# Minibinder design against a Gryllotalpicola PemK/MazF toxin

The target is a type II toxin-antitoxin system PemK/MazF family toxin from Gryllotalpicola.

Target sequence: MGVLAVGEIVAVDFPFTDGSRLKRRPAMVVASMTRGDAVVSYITSQPQPGSVLLPSRFVSTTGGGLPLDSFIRPEKLYTVGPSAVVRRLGEADRRVVHEVLARLRELFTPR

Starting binder sequence: MIKEIKSAEELKALLILVSRQPIYSDKDKSEEEYKKELELFEEAKESVKKFGIDPEEFLKWFFKN

Co-folded model of the target and the binder:
Amino acid sequence: MGVLAVGEIVAVDFPFTDGSRLKRRPAMVVASMTRGDAVVSYITSQPQPGSVLLPSRFVSTTGGGLPLDSFIRPEKLYTVGPSAVVRRLGEADRRVVHEVLARLRELFTPR
Amino acid sequence: MIKEIKSAEELKALLILVSRQPIYSDKDKSEEEYKKELELFEEAKESVKKFGIDPEEFLKWFFKN
Repeated sequence: MGVLAVGEIVAVDFPFTDGSRLKRRPAMVVASMTRGDAVVSYITSQPQPGSVLLPSRFVSTTGGGLPLDSFIRPEKLYTVGPSAVVRRLGEADRRVVHEVLARLRELFTPR
Repeated sequence: MIKEIKSAEELKALLILVSRQPIYSDKDKSEEEYKKELELFEEAKESVKKFGIDPEEFLKWFFKN
């Protein structure tokens, strides 16, 4: 798997809480790391307070895209290795990426 | 405490730091994966210190809120 770039939308296999199976979900890359690892923010179909709207039209279709409007949970951060990334779905519009990064800056700054 | 994140490098360091799982959290984790995760977590803690951040205090604050 090539280097993941900030703003890429990827399909990731996440472990279930009981550890017996994997749950495949989209996620946005928010940091690339050495050796192919990345930090991703979880993406859900359910709107929630603090989530960032990601319209499906704002994701490029080079890897099949994203079929439904979705919501990025910036605070739901995970480190994923190359083996957990099932495939690259596309790249998110820069405006959405900048909003997610702004939310992360807010999360790391005390009020 | 962080007053303002001034660079992409600082943001990246913090993202890496907060995204680490507990080192022994995966039942199927190999010994090699465990050692890699430990090294990466320690590297992440060191990387934030150059920005004046105490990694232990920051993690305690972040996960409490």

All structures and binding outcomes here are computed predictions, and none has been measured.

## Candidate 1

Q: Do the binder replacements L11->E and S19->F cost any predicted binding?

A: Yes, it falls below that of the parent (the best design so far, here the starting one). Neither design has a reliably modelled position on the target, so contacts cannot explain these helix 1 changes.

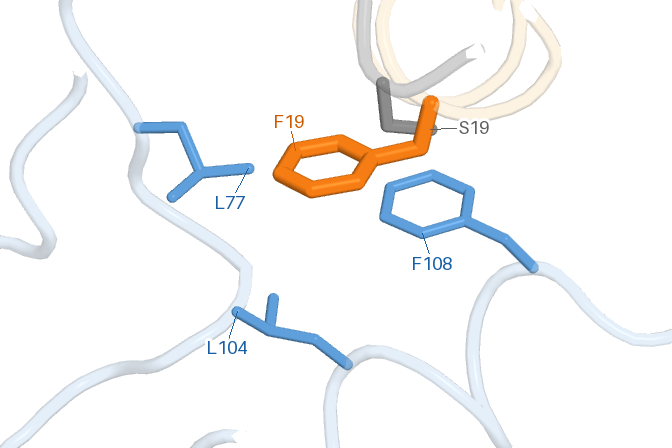
S19->F near target L77, L104 and F108, with the old binder overlaid on the new pose; the old side chain is gray, the new one orange and target residues blue. Only one of the repeated predictions is pictured each time, with dashes for its possible hydrogen bonds; only those that persist from model to model count as bonds in the text.

## Candidate 2

Q: What does K12->E do to predicted affinity?

A: It lowers it. The replacement reverses a charge on helix 1, but placement is uncertain before and after, leaving the cause open.

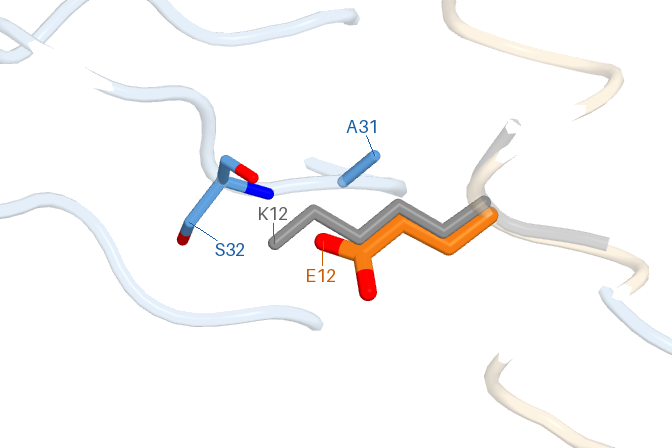
K12->E with target A31 and S32.

## Candidate 3

Q: Assume L15->I is introduced. Is binding predicted to drop?

A: No, it is predicted to rise, and this becomes the parent. The binder now has a definite placement, with I15 of helix 1 against target V30, A31, V39, L104 and F108. Leucine and isoleucine are the same size, so branching nearer the backbone may fit this nonpolar patch better.

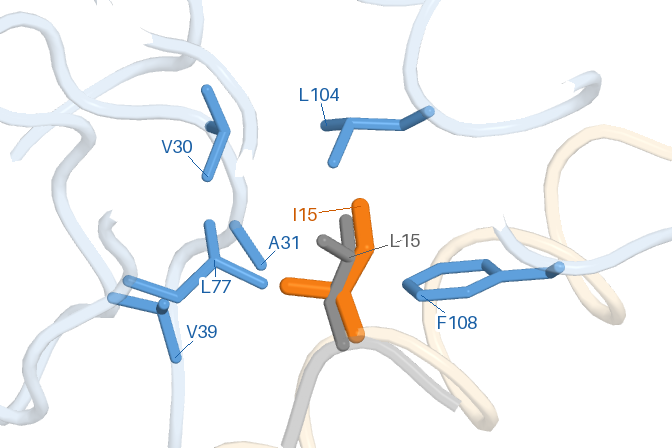
L15->I among target V30, A31, V39, L77, L104 and F108.

## Candidate 4

Q: Would you expect K12->R with V18->L to loosen the binder's hold?

A: Yes, the predicted hold is far looser. In the parent's helix 1, K12 hydrogen-bonds to the backbone of target S32, and V18 rests against target F108. The candidate has no dependable placement, and either larger side chain could be responsible.

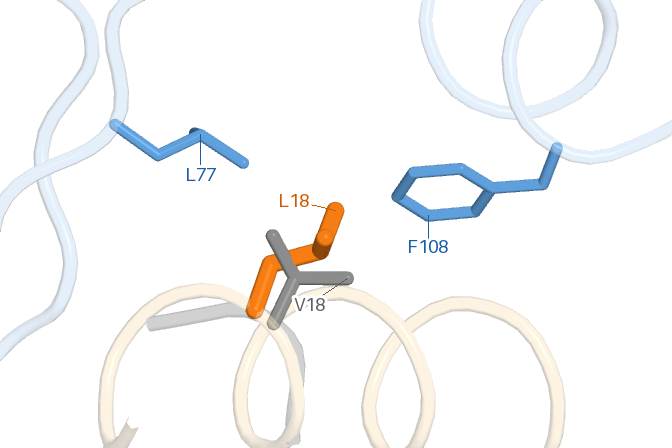
V18->L beside target L77 and F108.

## Candidate 5

Q: In predicted binding, is I16->V with V18->Y an improvement or a regression over the parent?

A: A regression. On helix 1, the parent's I16 meets target M33 and its V18 meets target F108, whereas the candidate's placement is uncertain. Both replacements tried at 18 are larger than valine, suggesting limited room, though neither comes alone.

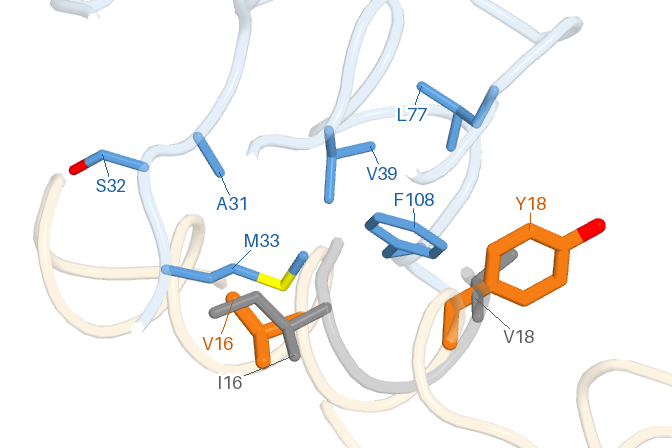
I16->V and V18->Y with target residues including M33, V39 and F108.

## Candidate 6

Q: How does F58->Y affect computed affinity?

A: It increases greatly, making this the parent. On helix 3, F58 lies against target F108. Tyrosine keeps that contact, reaches target P110 and hydrogen-bonds to the F108 backbone, plausibly through its added hydroxyl. Binder I2 also gains P110. These gains apparently outweigh losing binder K12's bond to target S32, L14's contact with target F108 and I15's with target A31.

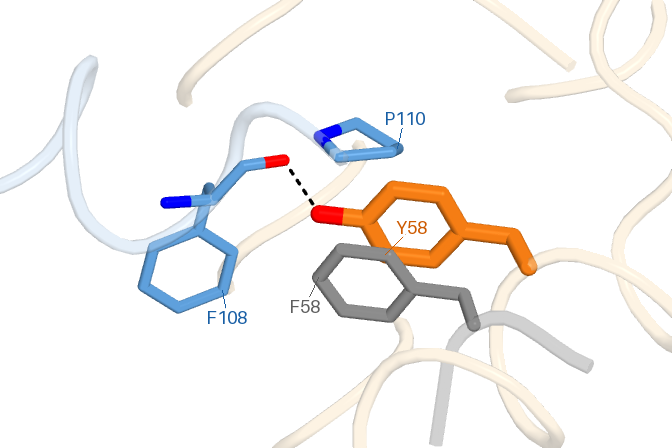
F58->Y with target F108 and P110.

## Candidate 7

Q: Does P22->I with I23->L cost any predicted binding?

A: No, it gains, and both helix 1 replacements carry forward. Position 22 has no lasting target contact either way. Unlike I23, L23 settles against target T79, and binder S19 gains a hydrogen bond to T79. Removing proline may also steady the helix, but the credit cannot be divided.

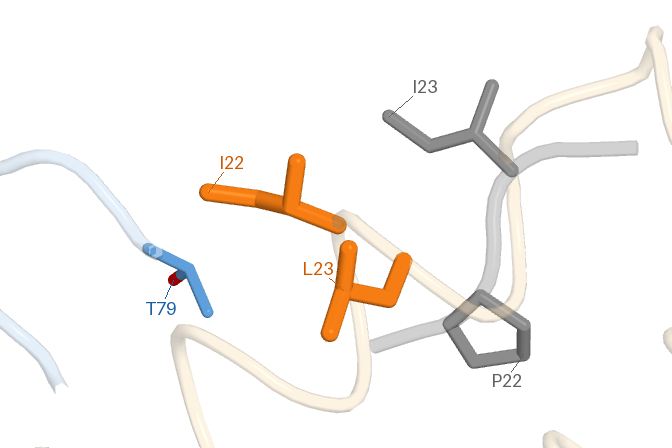
I23->L and P22->I near target T79, with the old binder overlaid on the new pose.

## Candidate 8

Q: What does K3->G do to predicted affinity?

A: It lowers it sharply. This loop position only grazes target T109 before and after, but neighbouring binder I2 loses target P110. Glycine's flexibility may unsettle the binder's N-terminal loop.

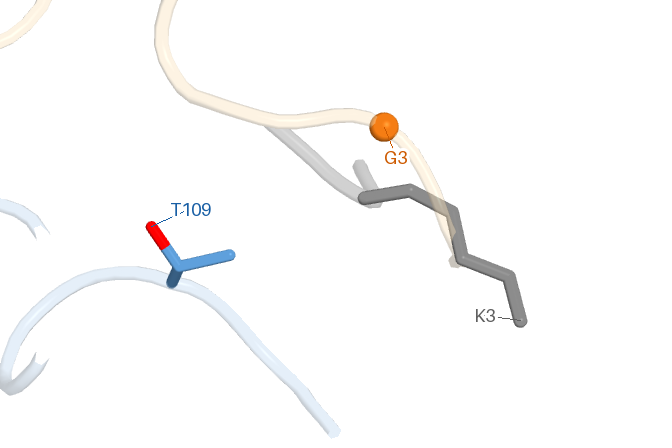
K3->G near target T109.

## Candidate 9

Q: Suppose F62->I is made. Is binding predicted to drop?

A: Yes, it is predicted to drop. Both side chains touch target F108 from helix 3, so contacts do not explain the difference.

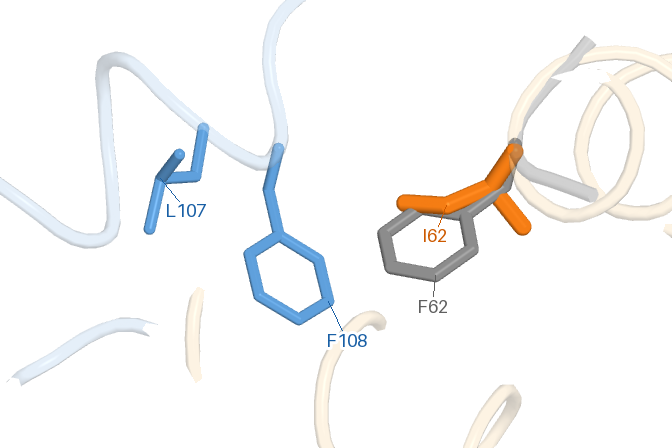
F62->I with target L107 and F108.

## Candidate 10

Q: Would you expect M1->F with E37->V to loosen the hold?

A: Yes, it loosens greatly in the prediction. The parent's M1, in the N-terminal loop, leans on target P110, while its E37 on helix 2 has no persistent target partner. The candidate cannot be placed reliably, and either replacement may be the cause.

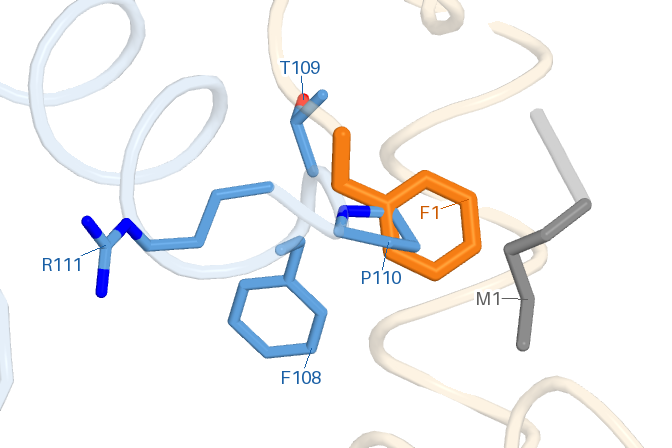
M1->F near target F108, T109, P110 and R111, with the candidate overlaid on the parent's pose.

## Candidate 11

Q: Is K6->N a predicted improvement or regression?

A: A regression. Lysine and asparagine at this loop position both merely brush target R105. Removing a positive charge near arginine might seem helpful, and the contacts leave the decline unexplained.

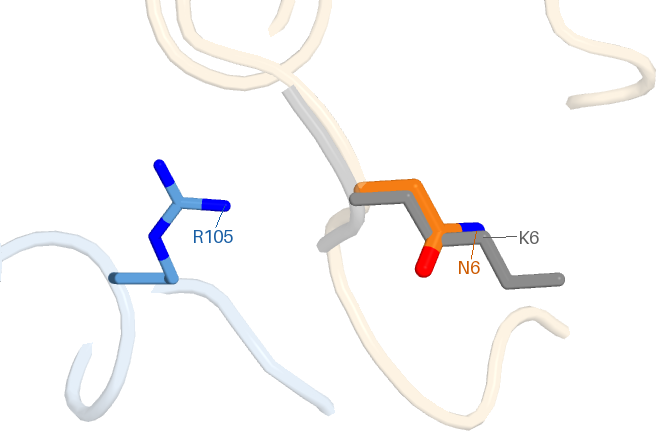
K6->N near target R105.

## Candidate 12

Q: What effect do A8->W and R20->K have on computed affinity?

A: It decreases greatly. On helix 1, A8 only skims target R105, whereas bulky W8 lies against target F108. The binder shifts, and K20 lacks the contact R20 makes with target M33. A new aromatic contact does not guarantee a better fit overall.

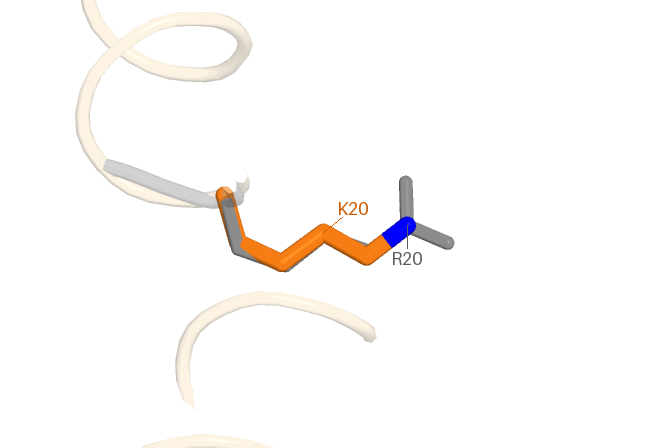
R20->K, with the old binder overlaid on the new pose and no target residue close enough to draw.

## Candidate 13

Q: Does R20->K alone cost any predicted binding?

A: Yes, a great deal. K20 still touches target M33, but other helix 1 contacts rearrange. Binder L11 loses target L104, and S19 trades its hydrogen bond to target T79 for contact with target V39. Binder K12 regains its bond to the target S32 backbone, and binder K36 no longer sits near the like-charged target R35, yet these changes do not compensate.

Since the charge at 20 is unchanged, arginine's reach or broader hydrogen-bonding group probably matters. This replacement could also account for candidate 12's decline without W8.

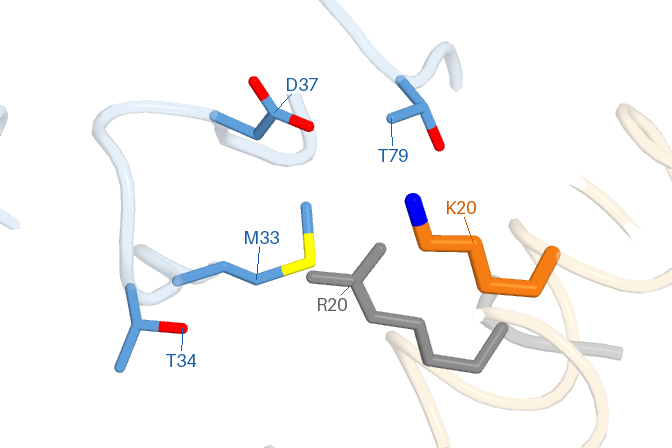
R20->K with target M33, T34, D37 and T79.

## Candidate 14

Q: What do I16->L and W61->L do to predicted affinity?

A: They lower it steeply. Position 16 keeps target M33. On helix 3, W61 spans target F108, T109 and P110, while L61 reaches only P110. Binder M1 also loses P110, and the hydrogen bonds from binder I5's backbone to target R105 and from S19 to target T79 disappear. Losing the broad ring is a likely cause, though it is not isolated.

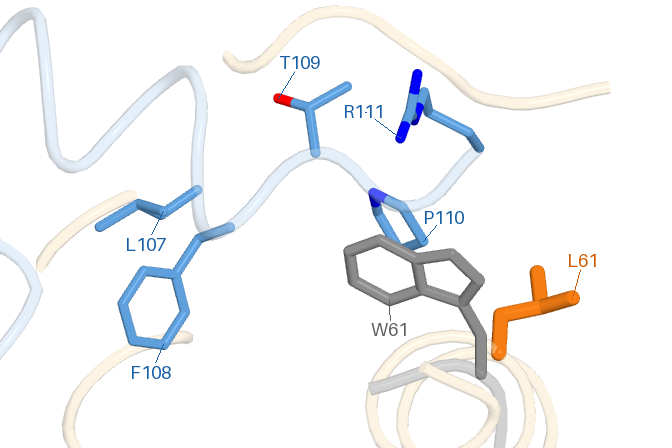
W61->L with target L107 through R111.

## Candidate 15

Q: Assume L11->A and W61->Y are introduced. Is binding predicted to drop?

A: Yes, a large drop is predicted, and placement becomes uncertain. The parent's L11, on helix 1, nestles against target L101, L104, R105 and F108, and its W61 covers target F108 through P110. Both replacements shrink a well-connected side chain, so either or both may matter.

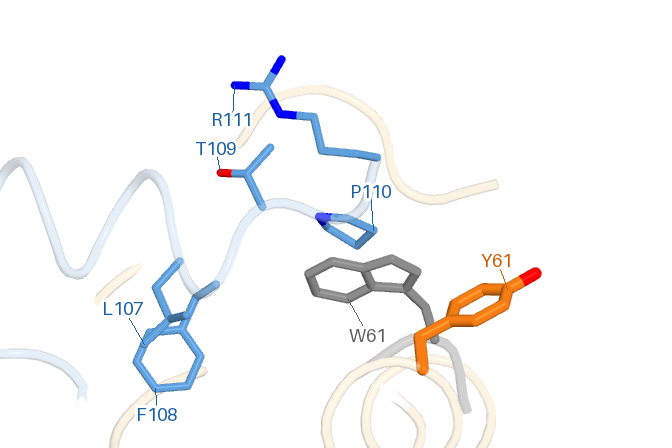
W61->Y with target L107 through R111.

## Candidate 16

Q: Would you expect E4->K to loosen the hold?

A: Yes, the modelled hold loosens. Either residue makes only glancing contact with target T109 from the N-terminal loop. A positive charge may be less welcome near target R105 and R111, but no contact change shows this.

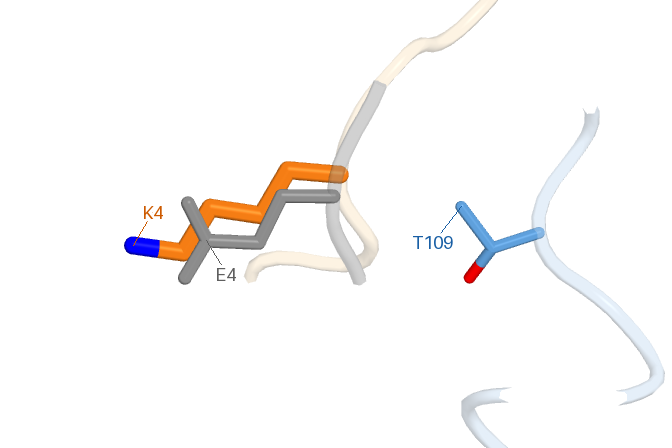
E4->K near target T109.

## Candidate 17

Q: Is S19->M with F62->K a predicted improvement or regression?

A: An improvement, and both carry forward. On helix 1, S19's hydrogen bond to target T79 gives way to methionine lying against target V39, L77 and Y78. K62 keeps F62's contact with target F108, while binder L11 loses its own. A flexible, nonpolar chain filling that patch is a plausible explanation, but neither replacement is tested alone.

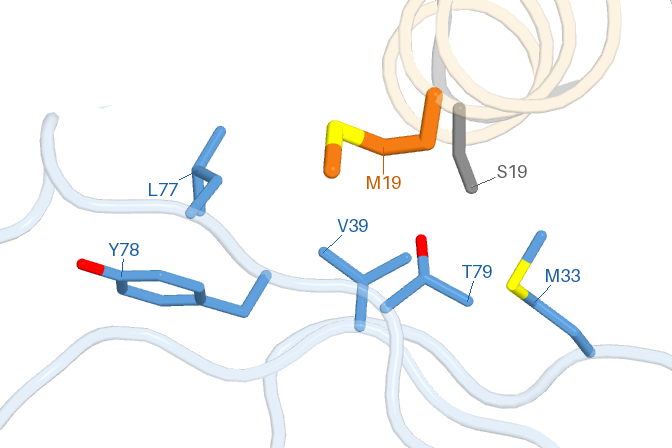
S19->M with target M33, V39, L77, Y78 and T79.

## Candidate 18

Q: How do D26->E and E37->R affect computed affinity?

A: It decreases greatly, and the binder has no trustworthy placement. Neither loop residue D26 nor helix 2 residue E37 consistently touches the target in the parent, so direct contacts offer no explanation.

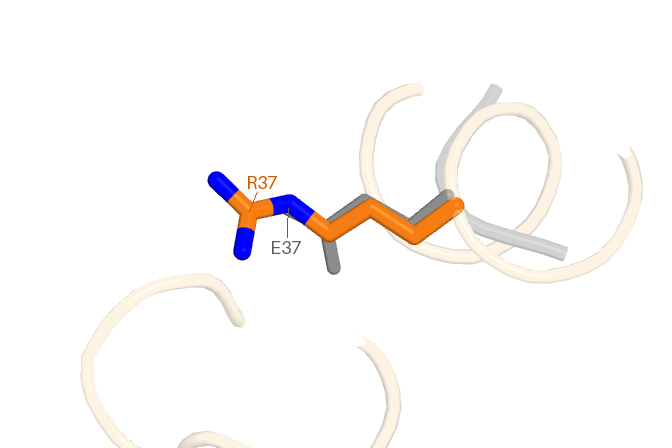
E37->R, with the candidate overlaid on the parent's pose and no target residue close enough to draw.

## The best design

Candidate 17 is the best overall, with a confidently modelled interface and far better predicted binding than the start. It carries L15->I, S19->M, P22->I, I23->L, F58->Y and F62->K.

Final sequence: MIKEIKSAEELKALIILVMRQILYSDKDKSEEEYKKELELFEEAKESVKKFGIDPEEYLKWKFKN

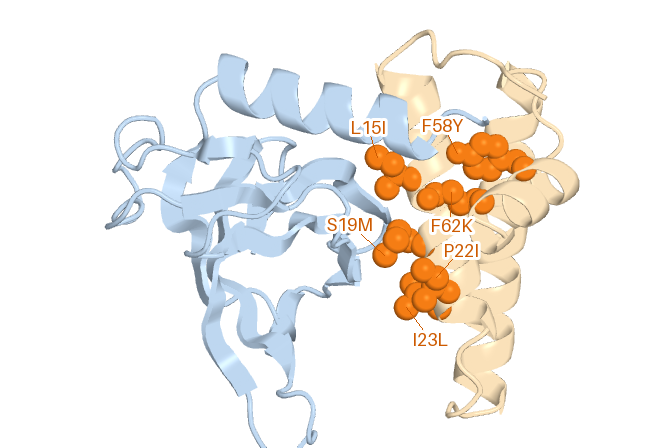
The final complex, with the target pale blue, the binder pale orange and side chains that differ from the start as orange spheres.

## What this target wants from a binder

The predictions favor nonpolar side chains along binder helix 1, facing the target's strands and C-terminal helix. Branched I15 meets target V39 and F108, flexible M19 covers target V39, L77 and Y78, and L11 meets target L101, L104 and R105. Binder I16, V18 and L23 add contacts with target M33, F108 and T79, respectively. At the polar positions, binder K12 hydrogen-bonds to target S32, and R20 touches target M33 and hydrogen-bonds to target T34.

Around target F108 through P110, the predictions favor a broad ring at binder 61 and tyrosine at 58, which bonds to the F108 backbone. Position 62 accepts lysine, at least alongside M19. In the binder's N-terminal loop, M1 and I2 rest on target P110, and I5's backbone bonds to target R105.

The clearest replacements to avoid are K3->G and R20->K, followed by E4->K, K6->N, F62->I and, in the starting design, K12->E. The predictions also discourage shrinking binder 11 or 61, enlarging 18 and replacing E37, although that evidence comes only from paired replacements.